Editing a minibinder against a Roseburia DUF4288 protein

The target is a DUF4288 domain-containing protein from Roseburia sp. 1XD42-69, possibly just one domain of it.

Target sequence: MKYYHAAPREIMVKIAGEGIIKKSWDGMVYLCKEAVDSCKFLIMRGMKEMSVIEIELDENEVAESYDHSEAFFKCKAYMHNGDIKLTGKERIWDYSFNV

The binder is an 83-residue helical miniprotein, starting as: LEEIVDRLIRRLEQMPSGDPMLAGALFELRELRDELRTGAASEEERRARMRMIAHMLRDMRRRAARHDPELAELIAEVVRALQ

Backbone model:
């Protein structure tokens, strides 16, 4: 199953170089089923330049995020418990958004 | 109150995670900061927003406690100020 993770471009360079997506403030890595959706949570925080990585995961490796903000932003988010180790074959590309 | 709310906003703006809880919290905290600066909201409206934000932040504090204790402590400080 394909999932998408967005990060600032500088952070994505580190992710690719280290081969790992590190867990965040709550121990989770956040993912979306659509690449643009993964960007929306960063856009809403005021970010304009970011990168997205496409990750293959089994559905049993992710849990659905049940946050009230998902309804407001009209985006479904998913969580991976802990760091994600990369294969090195993942697709990465950039987005630029105008406010 | 405004100063400590602004400190949490600044901390959250620096975090690279694109997750719905951070986005939602940041939106509400920015709304509160604007209301405090302008005085536009009624006392009832402001207190209702403060209660909602406190609820969100208590959940965030619990989830941050193991993984980002400095964030958890800043959140706790804001929650105390919202009472």
């Amino acid at each position: 199953m394909k999932y998408y993770h967005a990060a600032p471009r500088e952070i994505m360079v580190k992710i690719a170089g280290e081969g790992i997506i590190k867990k965040s403030w709550d121990g989770m890595v956040y993912l979306c089923k659509e690449a643009v959706d993964s960007c929306k949570f960063l856009i809403m925080r005021g970010m304009k330049e970011m990168s997205v990585i496409e990750i293959e995961l089994d559905e049993n490796e992710v849990a659905e995020s049940y946050d009230h903000s998902e309804a407001f932003f009209k985006c479904k988010a998913y969580m991976h418990n802990g760091d994600i180790k990369l294969t090195g074959k993942e697709r990465i590309w950039d987005y630029s958004f105008n406010v | 109150l405004e100063e400590i709310v602004d400190r949490l906003i600044r901390r959250l703006e620096q975090m690279p995670s694109g997750d719905p809880m951070l986005a939602g919290a940041l939106f509400e905290l920015r709304e509160l900061r604007d209301e405090l600066r302008t005085g536009a909201a009624s006392e009832e409206e402001r207190r209702a927003r403060m209660r909602m934000i406190a609820h969100m932040l208590r959940d965030m504090r619990r989830r941050a406690a193991r993984h980002d204790p400095e964030l958890a402590e800043l959140i706790a400080e804001v929650v105390r100020a919202l009472q």

The target's site includes a loop carrying Ser24, Trp25 and Asp26, a strand carrying Tyr30, a helix carrying Phe41 and Arg45, and another loop around Asp67. All structures and binding changes here are computed, not measured in the lab. Edited positions always belong to the binder, and the starting sequence is our first working design.

Mutant 1. Does phenylalanine in place of Met60, which rests against target Trp25 from helix 3, enhance binding? Result: No, it reduces predicted binding. No reliable pose emerges. A rigid ring may fit beside Trp25 less easily than flexible methionine.

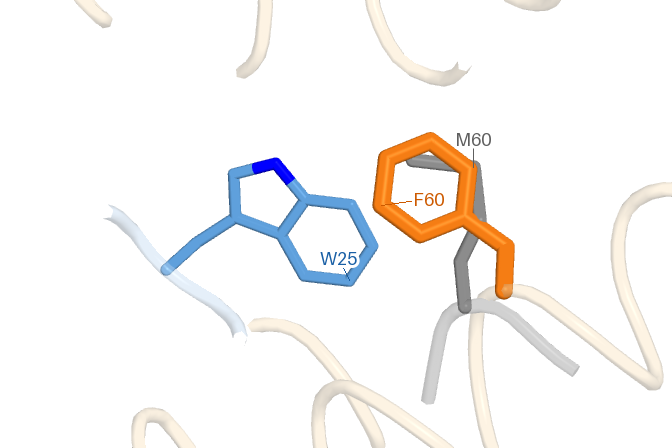
Phenylalanine in place of Met60 near target Trp25, with the old side chain gray, the new one orange and target residues blue. These views use one predicted model apiece and draw its polar contacts as dashes; only those that persist from model to model count as bonds in the text.

Mutant 2. Pro20 opens helix 2 against target Tyr30, Phe41 and Asp67, while Leu71 in helix 4 touches target Trp25. What's the binding outcome of tyrosine in place of Pro20 with phenylalanine in place of Leu71? Result: A predicted reduction. The pose becomes uncertain; either ring might crowd the interface.

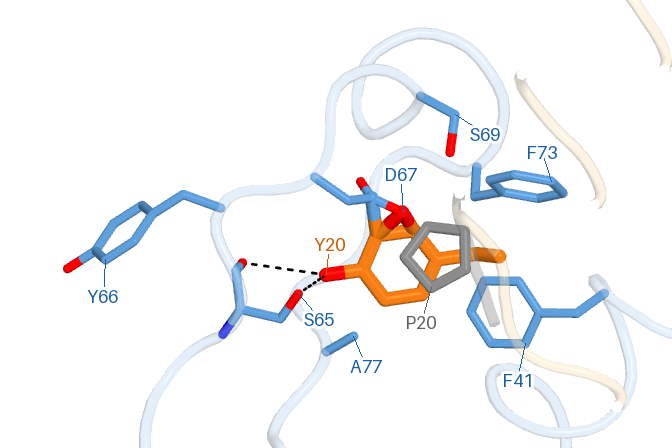
Tyrosine in place of Pro20, with target Phe41, Asp67, Ser69 and Phe73.

Mutant 3. In helix 1, Leu12 hydrogen-bonds through its backbone to target Arg45. What, in brief, is the binding consequence of arginine in place of Leu12? Result: A steep predicted decline. No dependable pose remains. Positive charge near Arg45, or lost hydrophobic packing within the binder, could be responsible.

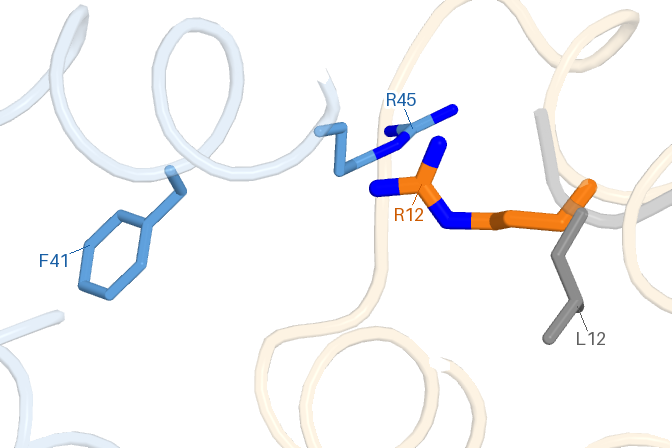
Arginine in place of Leu12, overlaid on the earlier pose, with target Phe41 and Arg45.

Mutant 4. Glu13 in helix 1 grazes target Arg45 and Met47, and His67 in helix 3 lies against target Asp26 and Gly27. Does proline in place of Glu13 with tyrosine in place of His67 enhance binding? Result: No, predicted binding falls sharply. The pose is unresolved. Proline can disrupt a helix, but the tyrosine may contribute too.

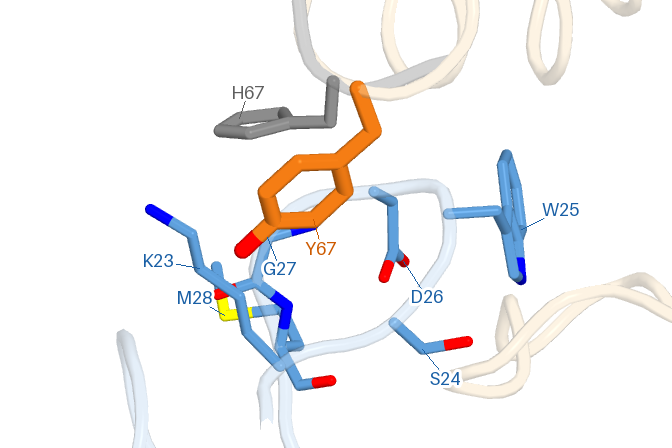
Tyrosine in place of His67, overlaid on the earlier pose, with the target stretch from Lys23 to Met28.

Mutant 5. What's the binding outcome of alanine in place of Leu22, a helix 2 residue touching target Trp25? Result: No meaningful predicted shift, so we keep leucine. Alanine only brushes Trp25 and Arg45, suggesting that leucine's bulk adds little here.

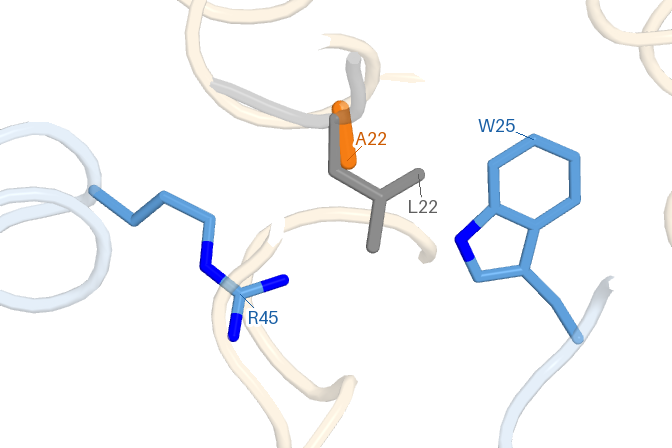
Alanine in place of Leu22, with target Trp25 and Arg45.

Mutant 6. Ala65 in helix 3 has no lasting contact with the target. What is the binding consequence of proline in place of Ala65? Result: A large predicted decline. The binder has no settled pose. Proline lacks the backbone NH a helix needs, and probably distorts the segment holding binder Arg63 and Ala64 against target Trp25.

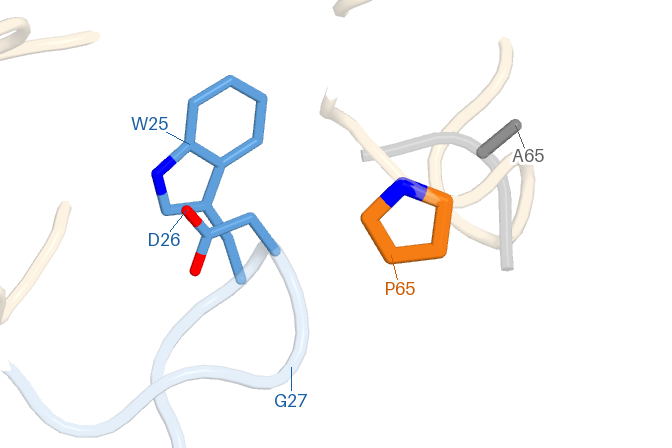
Proline in place of Ala65, with target Trp25, Asp26 and Gly27.

Mutant 7. Does phenylalanine in place of Leu22, beside target Trp25, enhance binding? Result: No, it reduces expected binding. The placement becomes unreliable. Since alanine is tolerated, this position seems to accept shrinking more readily than growing.

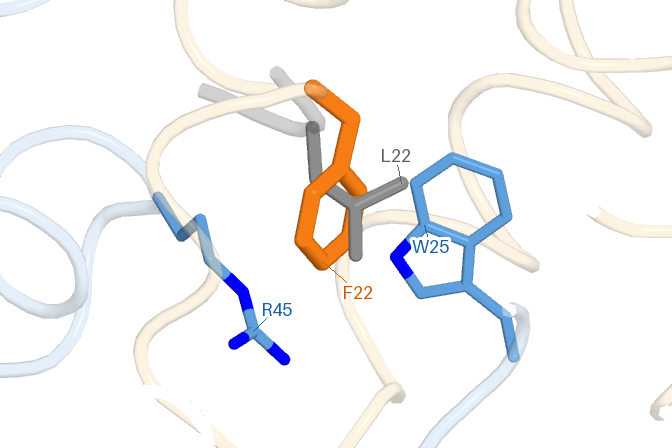
Phenylalanine in place of Leu22, with target Trp25 and Arg45.

Mutant 8. Gly18, in the loop between helices 1 and 2, only skims target Tyr30, Phe41, Leu42 and Arg45. What's the binding outcome of proline in place of Gly18? Result: A predicted improvement, and this becomes the working design. Proline nestles against target His5, Ala6 and Leu42. Binder Leu22 and Ala23 gain contacts with target Arg45 and Met44 respectively, though binder Arg30 loses its hydrogen bond to the Arg45 backbone. The compact ring probably fills a small space while stiffening the loop.

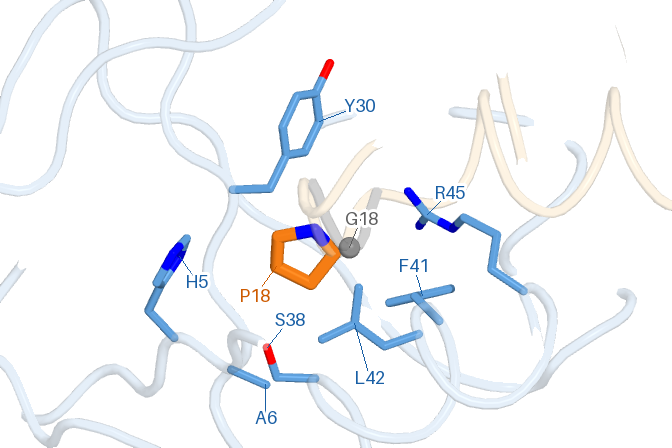
Proline in place of Gly18, with target His5, Ala6, Leu42 and their neighbours.

Mutant 9. What is the binding consequence of leucine in place of Pro18, which meets target His5, Ala6 and Leu42? Result: A severe predicted decline. No trustworthy pose is found. Hydrophobicity alone seems insufficient: leucine is larger and does not restrain the backbone as proline does.

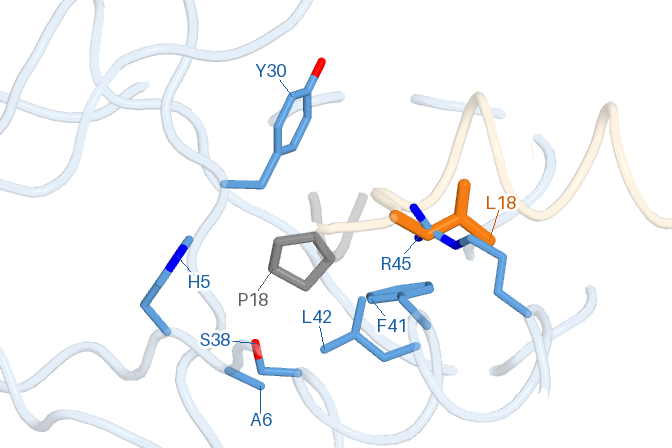
Leucine in place of Pro18, overlaid on the earlier pose, with target His5, Ala6 and Leu42.

Mutant 10. Loop residue Asp19 hydrogen-bonds to target Trp25 and leans on target Tyr30. Does methionine in place of Asp19 enhance binding? Result: No, modelled binding drops greatly. Methionine touches target Trp25, Asp26 and Tyr30, but the hydrogen bond is gone, and binder Met21 leaves Trp25. A short hydrogen-bonding side chain probably suits this spot better.

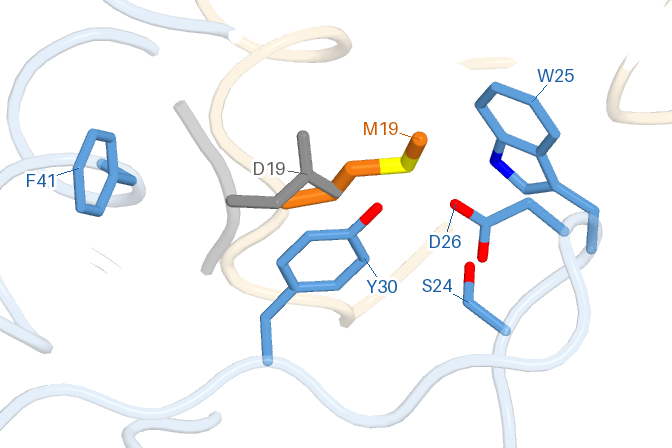
Methionine in place of Asp19, with target Trp25, Asp26 and Tyr30.

Mutant 11. What's the binding outcome of arginine in place of Pro20, which sits against target Tyr30, Phe41, Asp67, Glu70 and Ala77? Result: A large predicted reduction. Yet arginine forms a salt bridge with target Asp67 and hydrogen bonds to the backbone of target Ser65 and Cys75. These contacts do not explain the drop; losing the Tyr30 contact or proline's rigidity might.

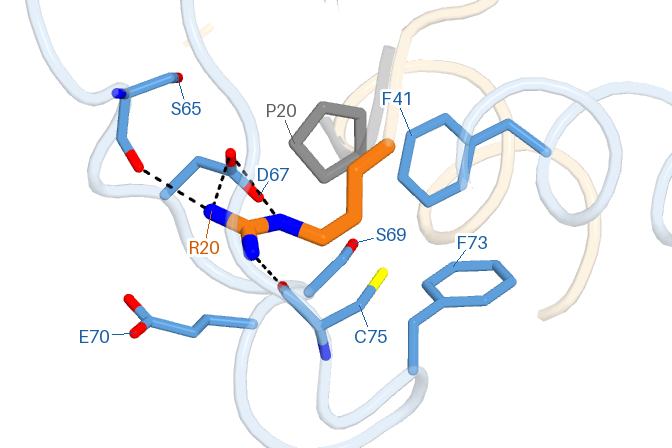
Arginine in place of Pro20, with target Phe41, Ser65, Asp67 and Cys75.

Mutant 12. Pro18 contacts target His5, Ala6 and Leu42, and Asp68, just after helix 3, touches target Trp25. What is the binding consequence of leucine in place of Pro18 with phenylalanine in place of Asp68? Result: A steep predicted decline. The pose is indeterminate. Leucine alone does similar damage, so we learn only that phenylalanine fails to rescue it.

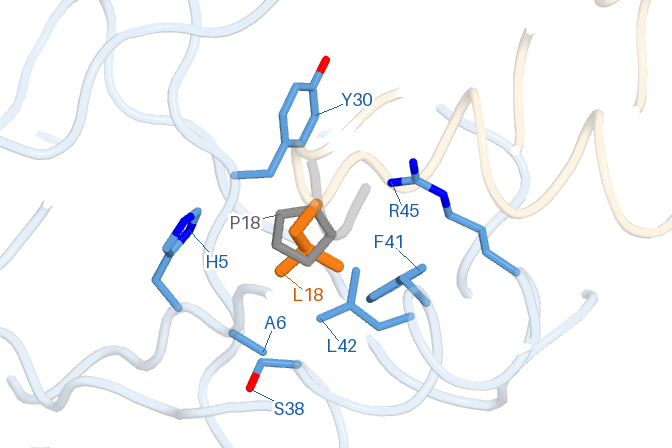
Leucine in place of Pro18, with target His5, Ala6, Leu42 and Arg45.

Mutant 13. Loop residue Pro16 touches target Pro8, and Leu22 now meets target Trp25 and Arg45. Does methionine in place of Pro16 with valine in place of Leu22 enhance binding? Result: No, it strongly reduces predicted binding. Both positions keep their partners, and methionine adds target Ile11, so their contacts offer little explanation. A looser loop or valine's poor fit to helices could matter.

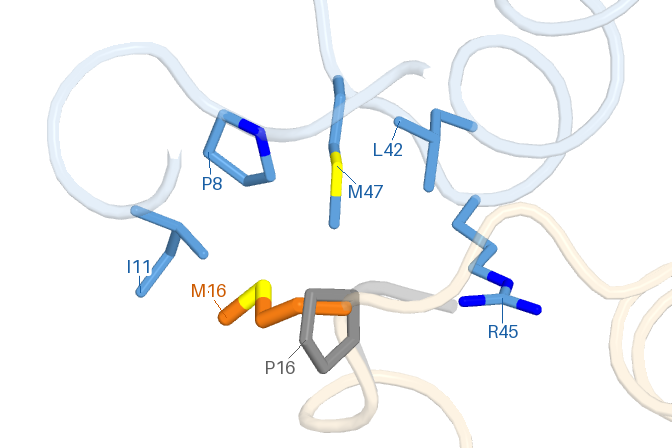
Methionine in place of Pro16, with target Pro8, Ile11 and Leu42.

Mutant 14. Pro18 lies against target His5, Ala6 and Leu42, and Met60 against target Trp25. What's the binding outcome of arginine in place of Pro18 with phenylalanine in place of Met60? Result: A large predicted reduction. No clear pose survives. The phenylalanine is unfavorable alone in mutant 1, and arginine may add unwelcome bulk and charge near target Arg45.

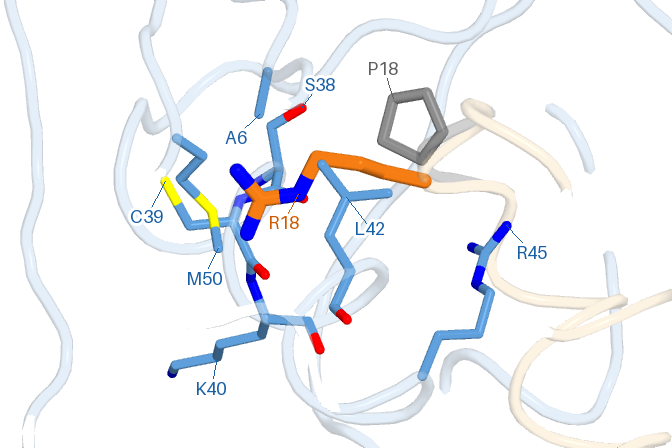
Arginine in place of Pro18, overlaid on the earlier pose, with target Ala6, Leu42 and Arg45.

Mutant 15. Loop residue Met15 rests on target Trp25, its backbone hydrogen-bonded to target Arg45. What is the binding consequence of aspartate in place of Met15? Result: A large predicted improvement, carried into the working design. Aspartate keeps the backbone bond and adds hydrogen bonds to target Ser24 and the Trp25 backbone, plausibly anchoring the loop. The gain comes even though binder Asp19 now sits close to like charges on target Asp26 and Asp67.

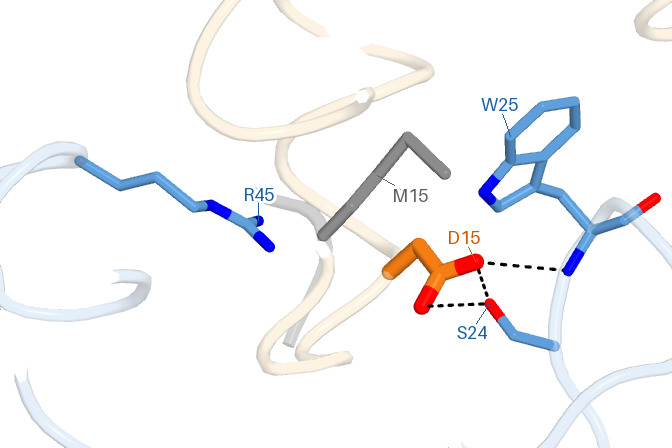
Aspartate in place of Met15, with target Ser24, Trp25 and Arg45.

Mutant 16. Does histidine in place of Phe27, which meets target Met44 from helix 2, enhance binding? Result: No, expected binding falls steeply. Histidine makes no lasting target contact, and binder Leu22 slips off target Trp25. The smaller, more polar ring is probably a poor partner for methionine.

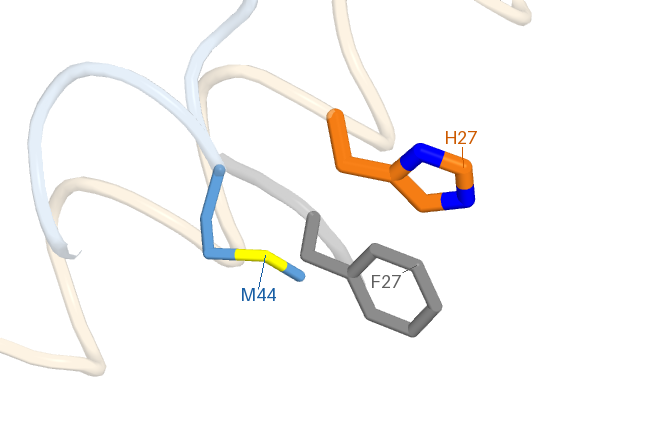
Histidine in place of Phe27, with target Met44.

Mutant 17. Asp15 hydrogen-bonds to target Ser24, Trp25 and Arg45, while Asp19 bonds to Trp25 near target Asp26 and Asp67. What's the binding outcome of isoleucine in place of Asp15 with serine in place of Asp19? Result: A predicted improvement, and both edits enter the working design. Isoleucine trades the Ser24 and Trp25 bonds for packing against Trp25, keeping the backbone bond to Arg45. Serine preserves its position's Trp25 hydrogen bond and target Tyr30 contact without the negative charge. Less repulsion and new packing are both plausible causes, and neither edit is tested alone.

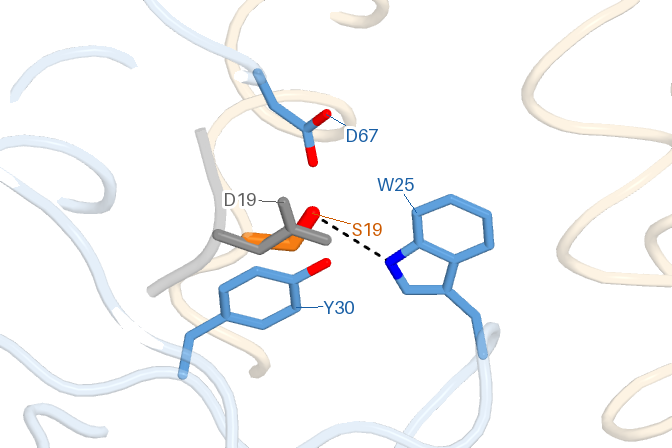
Serine in place of Asp19, with target Trp25, Tyr30 and Asp67.

Mutant 18. Glu13 just brushes target Arg45, and Leu22 lies against it. What is the binding consequence of glutamine in place of Glu13 with lysine in place of Leu22? Result: A sharp predicted decline. The pose becomes doubtful. Both edits make the binder more positive near Arg45, which may repel it, but their shares cannot be separated.

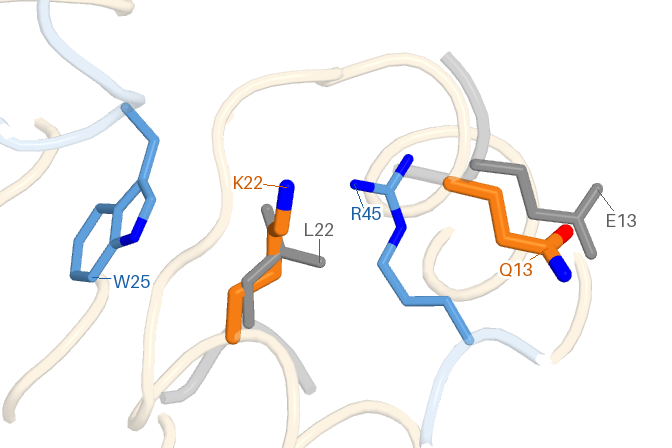
Lysine in place of Leu22 and glutamine in place of Glu13, with target Trp25 and Arg45.

The best design is mutant 17, which differs from the start by Ile15, Pro18 and Ser19. Its interface is confidently modelled, and it is predicted to bind far better than the starting design.

Final sequence: LEEIVDRLIRRLEQIPSPSPMLAGALFELRELRDELRTGAASEEERRARMRMIAHMLRDMRRRAARHDPELAELIAEVVRALQ

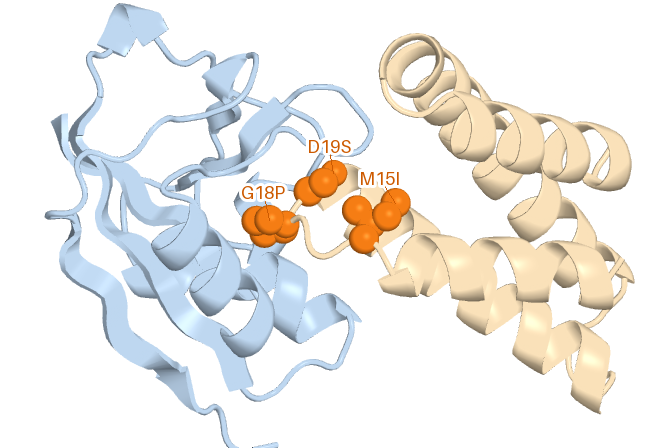
The final complex, with the target pale blue, the binder pale orange and side chains that differ from the start as orange spheres.

So what does this target want? The predictions favor a binder that surrounds target Trp25, using positions 15, 19, 21, 60, 63 and 64, and offers target Arg45 backbone hydrogen bonds from positions 12, 15 and 17. Binder Arg63 also pairs with target Asp26 and Asp67, and hydrophobic Phe27 covers target Met44.

Around the binder's first loop, they favor prolines at 16, 18 and 20, although 16 is never edited alone, and a short hydrogen-bonding residue at 19, with serine in the best design. Position 15 can engage Trp25 through aspartate's hydrogen bonds or, alongside Ser19, isoleucine's packing. Position 22 accepts leucine or, in the starting design, alanine.

The predictions disfavor longer side chains at 18, 19 and 20, phenylalanine at 22 or 60, histidine at 27, proline within helix 3, and added positive charge near target Arg45.